# Nanobody edits against a PF11823 family protein

A phenylalanine projects from a helix at the centre of this site, flanked by a histidine, an isoleucine and an arginine. The target is a PF11823 family protein from the Terrabacteria group, and the binder is a nanobody (VHH).

Target sequence: MRYVALFYSHFGAIRFHGLCQKAGWSARMGPVPRALSSSCGTCVRYEGERPCPVPTMPEEVEGIFEEEEEGYRKVFARED

Starting nanobody: QVKLEESGGGLVQAGGSLRLSCAASGRNVSELDMGWFRQTPGKERELVAAIMVDGGYTHYADSVKGRFTISRDNAKSTVYLQMNSLKPEDTAVYYCAAYSRRERKEYWGPGTQVTVSS

Computed backbone of the complex, before any changes:
Amino acid sequence: MRYVALFYSHFGAIRFHGLCQKAGWSARMGPVPRALSSSCGTCVRYEGERPCPVPTMPEEVEGIFEEEEEGYRKVFARED
Amino acid sequence: QVKLEESGGGLVQAGGSLRLSCAASGRNVSELDMGWFRQTPGKERELVAAIMVDGGYTHYADSVKGRFTISRDNAKSTVYLQMNSLKPEDTAVYYCAAYSRRERKEYWGPGTQVTVSS
């Protein structure tokens, strides 16, 4: 499945990208798509079997969306 | 709580080299994820290079790999960006940034202009 992760900081994106690579998942950093908004302008687009490559969601992750044919479906959000 | 000051920007001819410095005060660079971003007018900031606190992991944008090197001097609380083989496309305002994982907070410097003439 293809996902987009959003972060509170650019460095959260860098860290998450590294976790995806360690898991052997295809991942690229890039600008947040116009249809989405986040606290910073950098996201990670990746392919994996599940939303997170590690058992515990990193604190820097603001949200995760699954890429669909014409949009995004939220699959993770921080609890307020 | 963290203050960042860039230096080393300026005008350089294509093919030349420049070294940017970013001094961090309030917290030492050894405690922070550090990076360089750049921005041209009408575009969003893009990551250039980063050096992470855990294991010293480094990351470079594809456009600068092999030409730019990020490094850290903990004794001076300073991060460097060595820029070699500069191209006109590298012209931008360069920003130093830091992230405190403990505070979950991102800090930015005021930026320094780099201009590469053809």

All structures and outcomes here are computed predictions, not measurements, and real binding may differ. Numbering is sequential along each chain and follows no antibody scheme.

Initially, binder Asp33, Phe37, Ala97, Tyr99 and Glu106 surround target Phe11, while binder Leu47, Ala50 and Met52 cover target Ile14. Each mutant is made from, and compared with, the parent, meaning the best design so far.

## D33M/Y57K/R101G

Incorporating D33M/Y57K/R101G is predicted to reduce affinity. Gly101 removes a positive charge near target Arg15, but the mutant also replaces Asp33 against target Phe11 and Tyr57 at the interface edge. It cannot be placed reliably, so the cause is unclear.

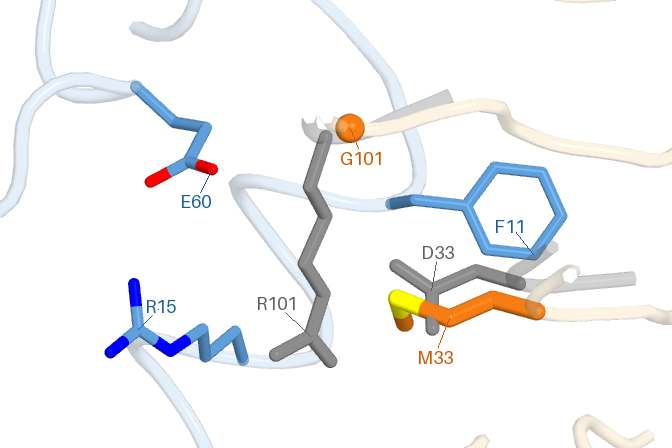
D33M and R101G near target Phe11, Arg15 and Glu60, with old side chains gray, new ones orange and target residues blue. In every panel, a dashed line is a polar contact in that particular model; only those that persist from model to model count as bonds in the text.

## G35L/Y99G/E106Y

Carrying G35L/Y99G/E106Y, the binder forms a far weaker predicted interaction than the parent. No dependable pose emerges. Glycine deletes the ring lying against target Ser9 and Phe11, Tyr106 replaces a glutamate hydrogen-bonded to target His10, and Leu35 may crowd Phe11.

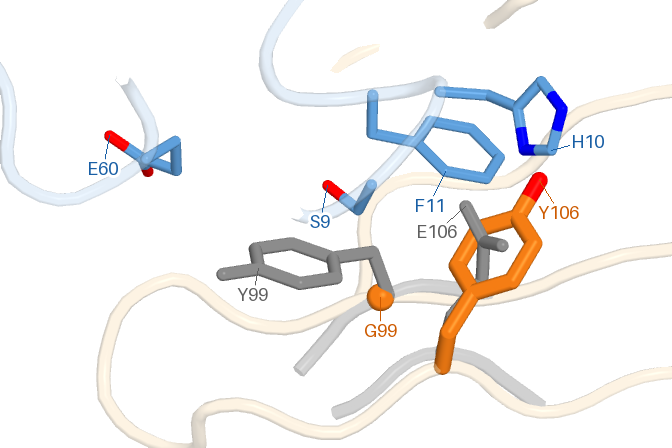
E106Y and Y99G laid onto the parent's pose, near target Ser9, His10 and Phe11.

## A97D/Y99R/R104W/E106Y

A97D/Y99R/R104W/E106Y renders the binder less potent in modelled binding. Three neighbours of target Phe11 change together, and Trp104 cannot keep arginine's salt bridge to target Glu59. Burying Asp97 against a phenyl ring could be costly, though the pose is uncertain.

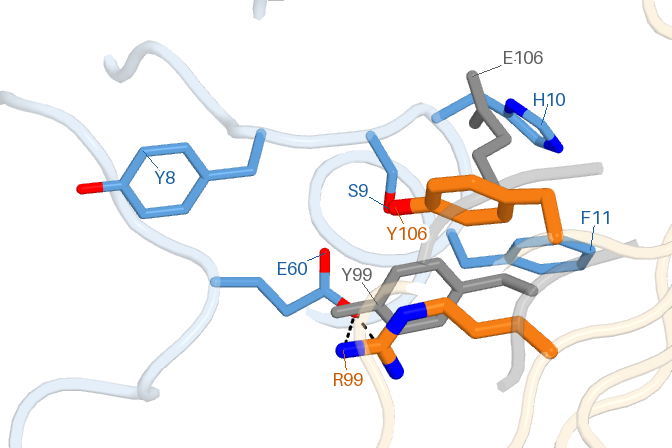
Y99R and E106Y beside target Ser9, His10, Phe11 and Glu60.

## A50E/Y99M

The A50E/Y99M mutant is expected to lose much of its affinity. Its placement is unresolved, but Glu50 introduces charge where alanine met the target's nonpolar Ile14, and Met99 removes an aromatic partner of target Phe11. Either could hurt.

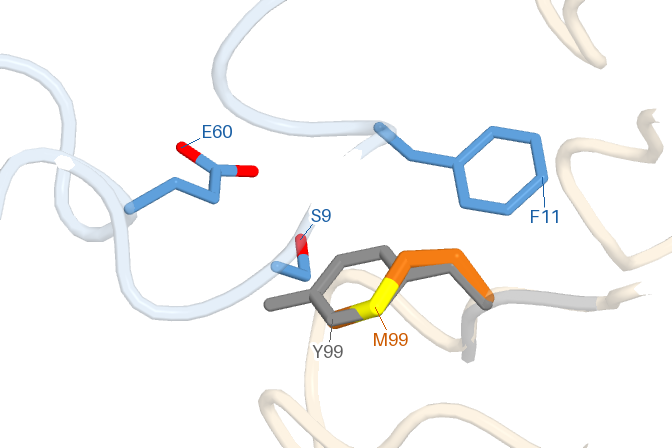
Y99M overlaid on the parent's pose, with target Ser9, Phe11 and Glu60.

## A97F/E106A

Incorporating A97F/E106A is predicted to reduce affinity sharply. Phe97 may overfill the space alanine occupies against target Phe11, and Ala106 lacks the carboxylate for hydrogen bonding to target His10. Without a reliable pose, both explanations are tentative.

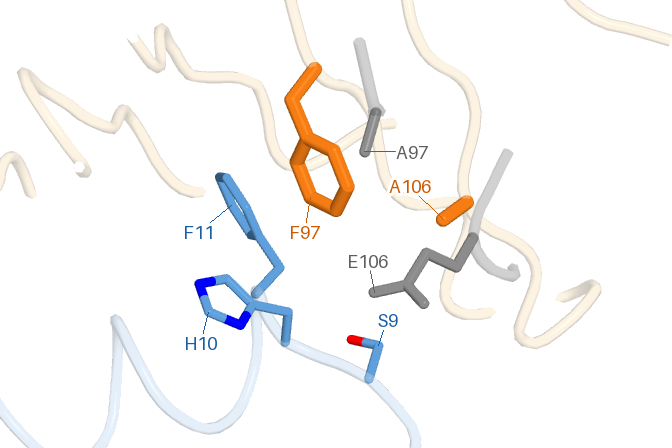
E106A and A97F near target Ser9, His10 and Phe11.

## G55D/R101P

Carrying G55D/R101P, the binder forms a stronger predicted interaction and becomes the parent. In CDR2, Asp55 makes a salt bridge to target Lys22, where glycine had no lasting contact. In CDR3, Pro101 removes the positive charge beside target Arg15, which now pairs with binder Asp33 and Asp54.

Better charge matching probably helps, though neither edit is isolated. The first mutant also removed Arg101, so that removal guarantees nothing.

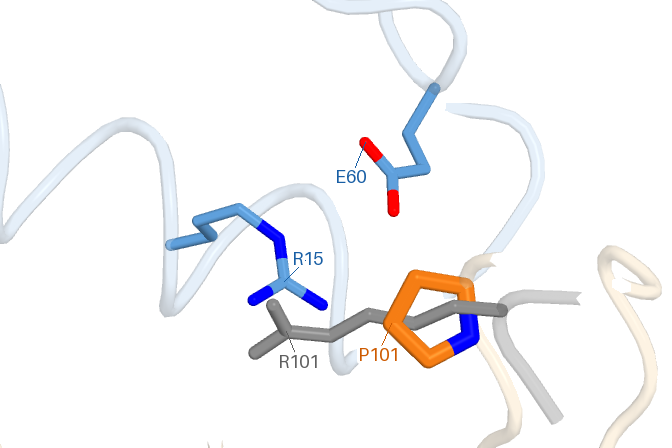
R101P beside target Arg15 and Glu60.

## A50V/Y99Q

A50V/Y99Q renders the binder less potent in predicted binding. Val50 still meets target Ile14. Gln99 hydrogen-bonds to target Ser9 and stays against Phe11, but gives up tyrosine's contact with target Glu60, while binder Arg104 loses its bridge to target Glu59. A new hydrogen bond evidently need not improve the whole interface.

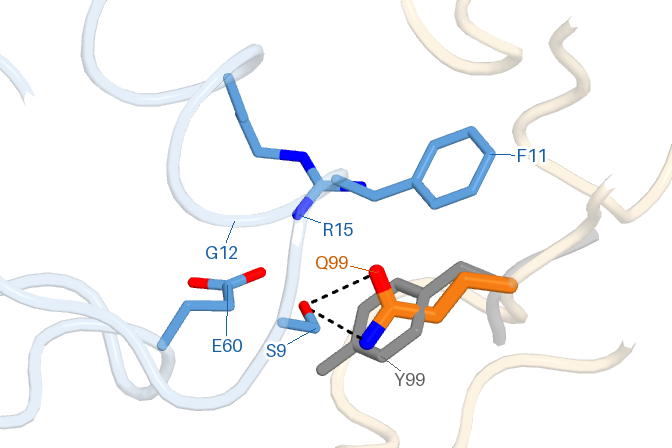
Y99Q among target Ser9, Phe11, Arg15 and Glu60.

## D33V/M34N/D55N/R104Q

The D33V/M34N/D55N/R104Q mutant is expected to suffer a large loss of affinity. It neutralises salt-bridge partners of target Arg15, Lys22 and Glu59, and no convincing complex results. Position 34 usually faces a nanobody's core, so polar Asn34 might also disturb the fold.

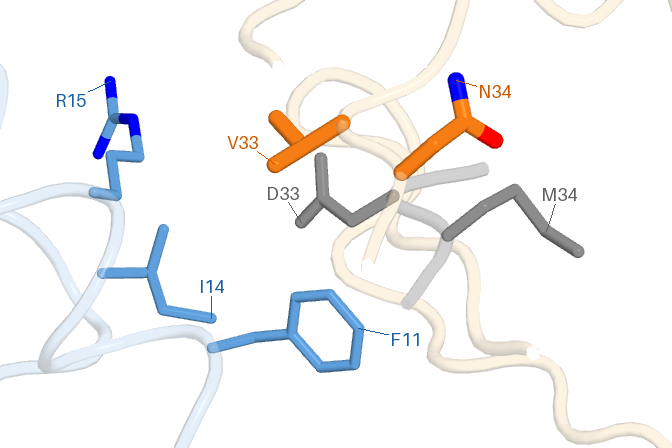
D33V and M34N near target Phe11, Ile14 and Arg15.

## L32Y/Y99R

Incorporating L32Y/Y99R is predicted to boost affinity, and both edits carry forward. Arg99 keeps tyrosine's packing against target Ser9 and Phe11 and adds a salt bridge to target Glu60. Arginine plausibly suits this spot because it combines a hydrocarbon stem with a charged tip, while residue 32 makes no steady contact either way.

Elsewhere, binder Ala50 moves from target Ile14 to Phe11, and binder Tyr57 hydrogen-bonds to target Gln21. Binder Arg104 and Glu106 lose their links to target Glu59 and the His10 backbone. Y99R appeared earlier in a losing mutant, where its three companions may have masked a benefit.

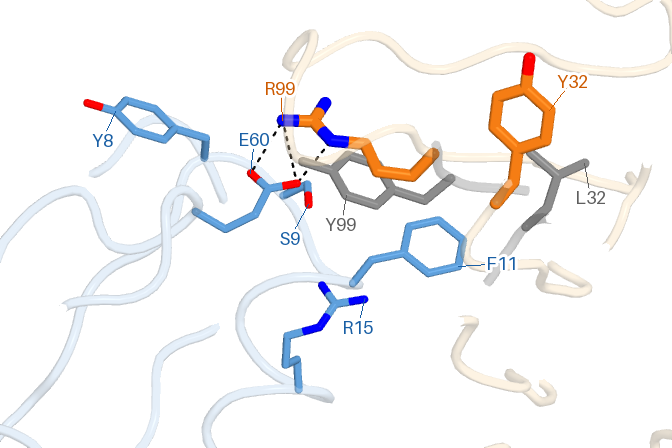
Y99R and L32Y, with target Ser9, Phe11 and Glu60.

## V29I/E31T/M52L/V53W

Carrying V29I/E31T/M52L/V53W, the binder forms a stronger modelled interaction and becomes the parent. Leu52 retains methionine's contacts with target Ile14 and Arg15 but leaves Phe11. Trp53 only grazes Arg15, as valine did, and binder residues 29 and 31 stay off the interface. These contacts do not explain the gain.

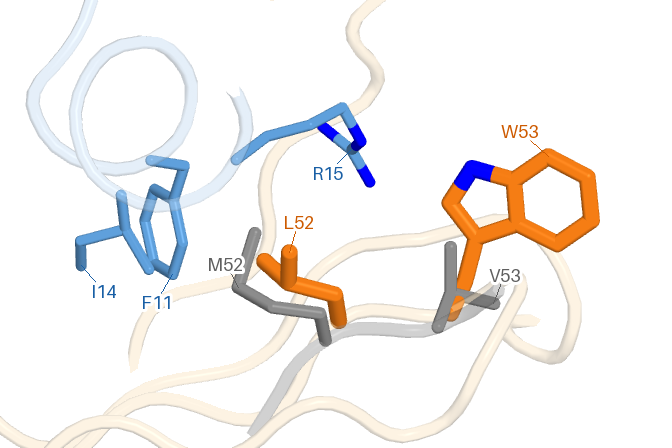
M52L and V53W near target Phe11, Ile14 and Arg15.

## D55A/A97H

D55A/A97H renders the binder less potent in computed binding. Ala55 forfeits the bridge to target Lys22. His97 still touches target Phe11 but is larger and more polar than alanine, and binder Leu47 and Tyr57 come away from target Ile14. Lost charge pairing and crowding could both contribute.

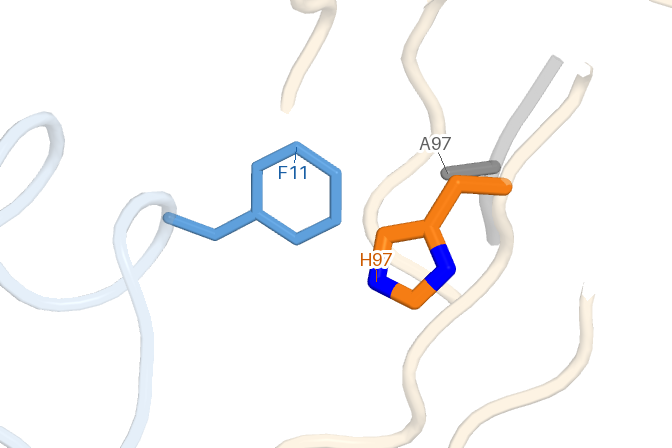
A97H beside target Phe11.

## D33I/M34V/G35A/D55N

The D33I/M34V/G35A/D55N mutant is predicted to lose a great deal of affinity. Ile33 lies against target Phe11, Ile14 and Arg15, but the pose shifts and Arg15 loses its bridges to binder positions 33 and 54. Asn55 merely brushes target Lys22. Extra nonpolar contact apparently cannot replace these charge pairs, even with binder Arg104 bridging to target Glu59 again.

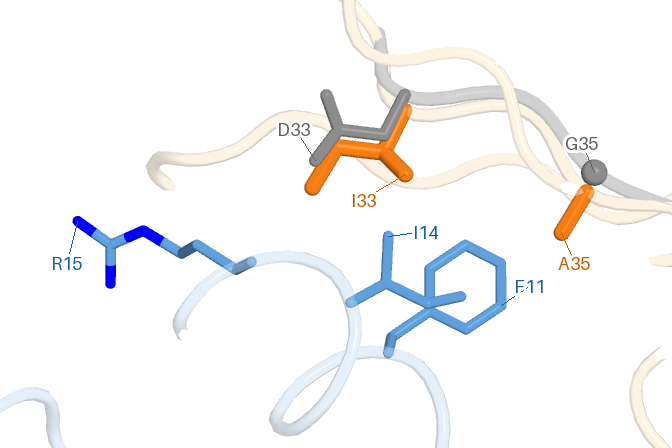
D33I and G35A near target Phe11, Ile14 and Arg15, with the parent laid onto the new pose.

## D33E/D55K/Y57F/R104F

Incorporating D33E/D55K/Y57F/R104F is expected to reduce affinity greatly. Glu33 preserves the bridge to target Arg15, and Phe104 rests on target Tyr8, Glu59 and Glu60. However, Lys55 cannot pair with target Lys22, Phe57 leaves target Ile14, and binder Phe37 and Ala50 leave target Phe11. These losses probably dominate.

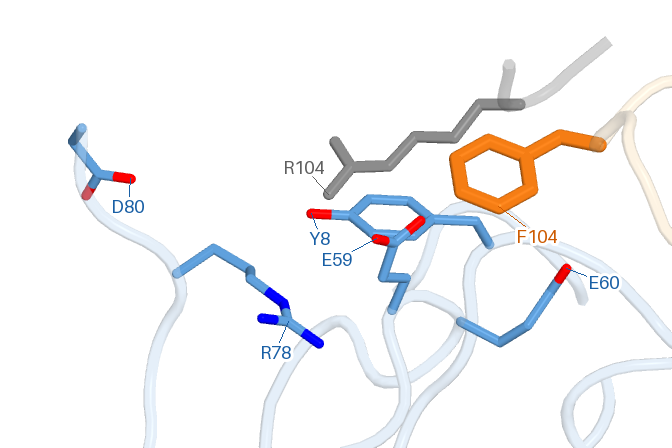
R104F among target Tyr8, Glu59, Glu60 and Arg78.

## L52D/D55I

Carrying L52D/D55I, the binder forms a far weaker predicted interaction than the parent. Asp52 gains a bridge to target Arg15, but binder Asp33 loses its own, and leucine's contact with target Ile14 disappears. Ile55 trades a salt bridge for packing along target Gly18, Leu19 and Lys22. Net charge is unchanged, suggesting that the placement of the acids matters.

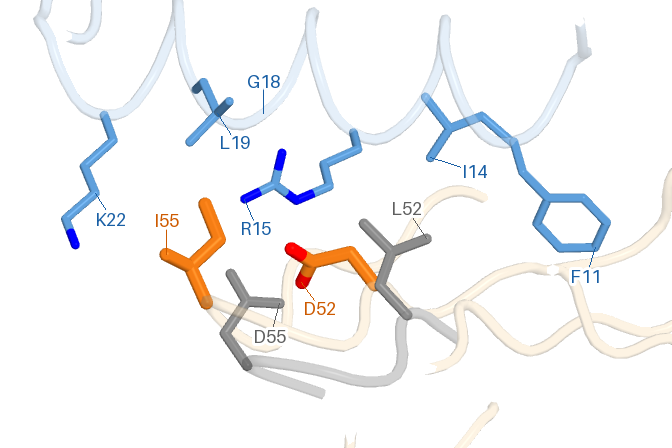
L52D and D55I along target Ile14, Arg15, Gly18, Leu19 and Lys22.

## N28S/G56N/E106S

N28S/G56N/E106S renders the binder more potent in predicted binding, and this mutant becomes the parent. None of the new residues contacts the target steadily, so the gain has no clear structural explanation. Glu106 has already lost its hydrogen bonds to target His10 and only skims Ser9 and Phe11, which may be why it is now replaceable.

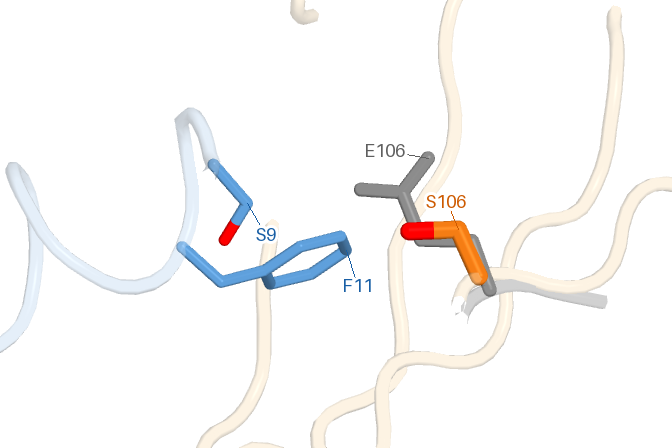
E106S near target Ser9 and Phe11.

## S100L/P101L/K105S/S106A

The S100L/P101L/K105S/S106A mutant is expected to lose much of the parent's affinity. Pro101 rests on target Glu60, whereas Leu101 meets target Arg15. Binder Arg99 leaves target Ser9 and approaches the like charge of Arg15. The other edited residues make little or no contact, so an altered CDR3 shape may be responsible.

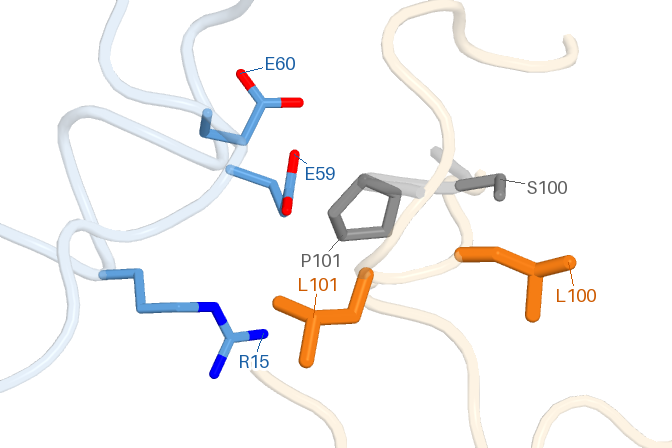
P101L and S100L, with target Arg15, Glu59 and Glu60.

## D33Q/W53Y

Incorporating D33Q/W53Y is predicted to reduce affinity. Gln33 stays against target Phe11 and relieves a repulsion with target Glu60, but gives up the salt bridge to target Arg15. Tyr53 loses tryptophan's light touch on that arginine. The bridge seems worth more than the repulsion costs.

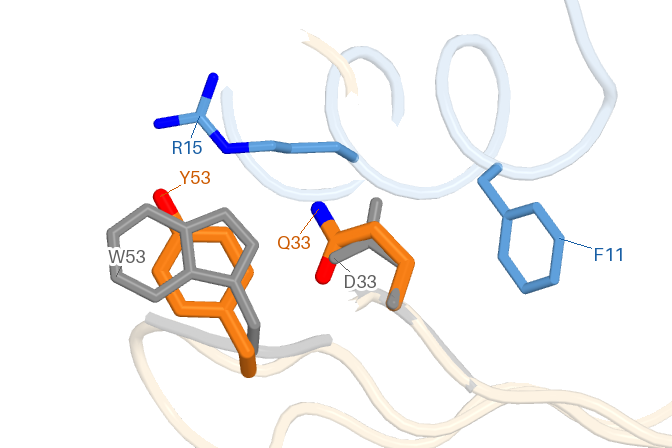
D33Q and W53Y near target Phe11 and Arg15.

## D33S/L52I

Carrying D33S/L52I, the binder forms a far weaker modelled interaction than the parent. Ile52 keeps leucine's contacts with target Ile14 and Arg15, and Ser33 still touches target Phe11. The clearest loss is again Asp33's bridge to target Arg15, although isoleucine's different branching may contribute.

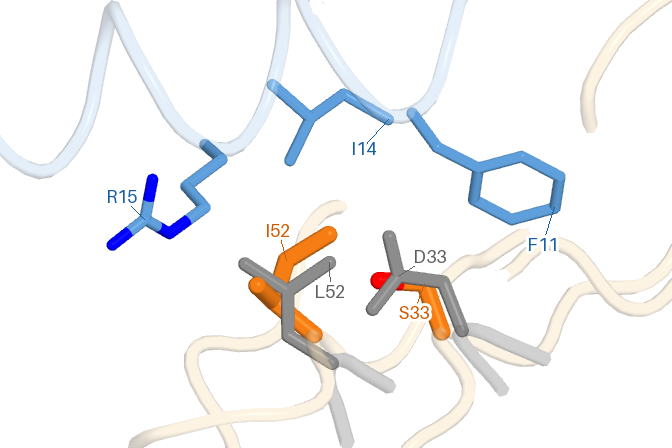
L52I and D33S beside target Phe11, Ile14 and Arg15.

## What this target wants from a binder

The best design is the N28S/G56N/E106S mutant, which inherits G55D/R101P, L32Y/Y99R and V29I/E31T/M52L/V53W. It is predicted to bind far better than the start, with a confidently modelled interface.

Final sequence: QVKLEESGGGLVQAGGSLRLSCAASGRSISTYDMGWFRQTPGKERELVAAILWDDNYTHYADSVKGRFTISRDNAKSTVYLQMNSLKPEDTAVYYCAARSPRERKSYWGPGTQVTVSS

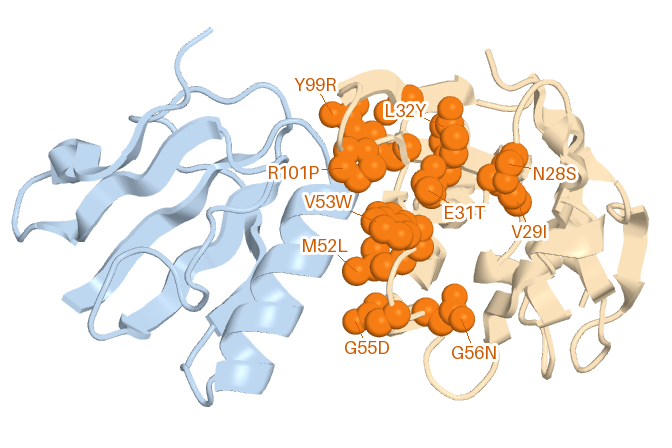
The final complex, with the target pale blue, the binder pale orange and side chains that differ from the start as orange spheres.

The predictions favor a close-fitting, mostly nonpolar centre: binder Phe37, Ala50 and Ala97 against target Phe11, and binder Leu47, Leu52, Tyr57 and His59 against target Ile14. Positions 50 and 97 appear best kept small, since every mutant enlarging either fares worse.

Around this centre, they favor matched charges. Binder Asp33 and Asp54 pair with target Arg15. Binder Arg99 packs against target Phe11, hydrogen-bonds to Ser9 and bridges to Glu60, while binder Pro101 rests on Glu60 and Arg104 hydrogen-bonds to target Tyr8. Every mutant replacing binder Asp55 also fares worse, although its bridge to target Lys22 is not among the final design's steady contacts.

Because the edits always come in groups, these preferences are inferences. With that caution, the predictions argue against replacing binder Asp33 or Asp55, putting an acid at 50, 52 or 97, crowding target Phe11, or bringing positive charge close to target Arg15.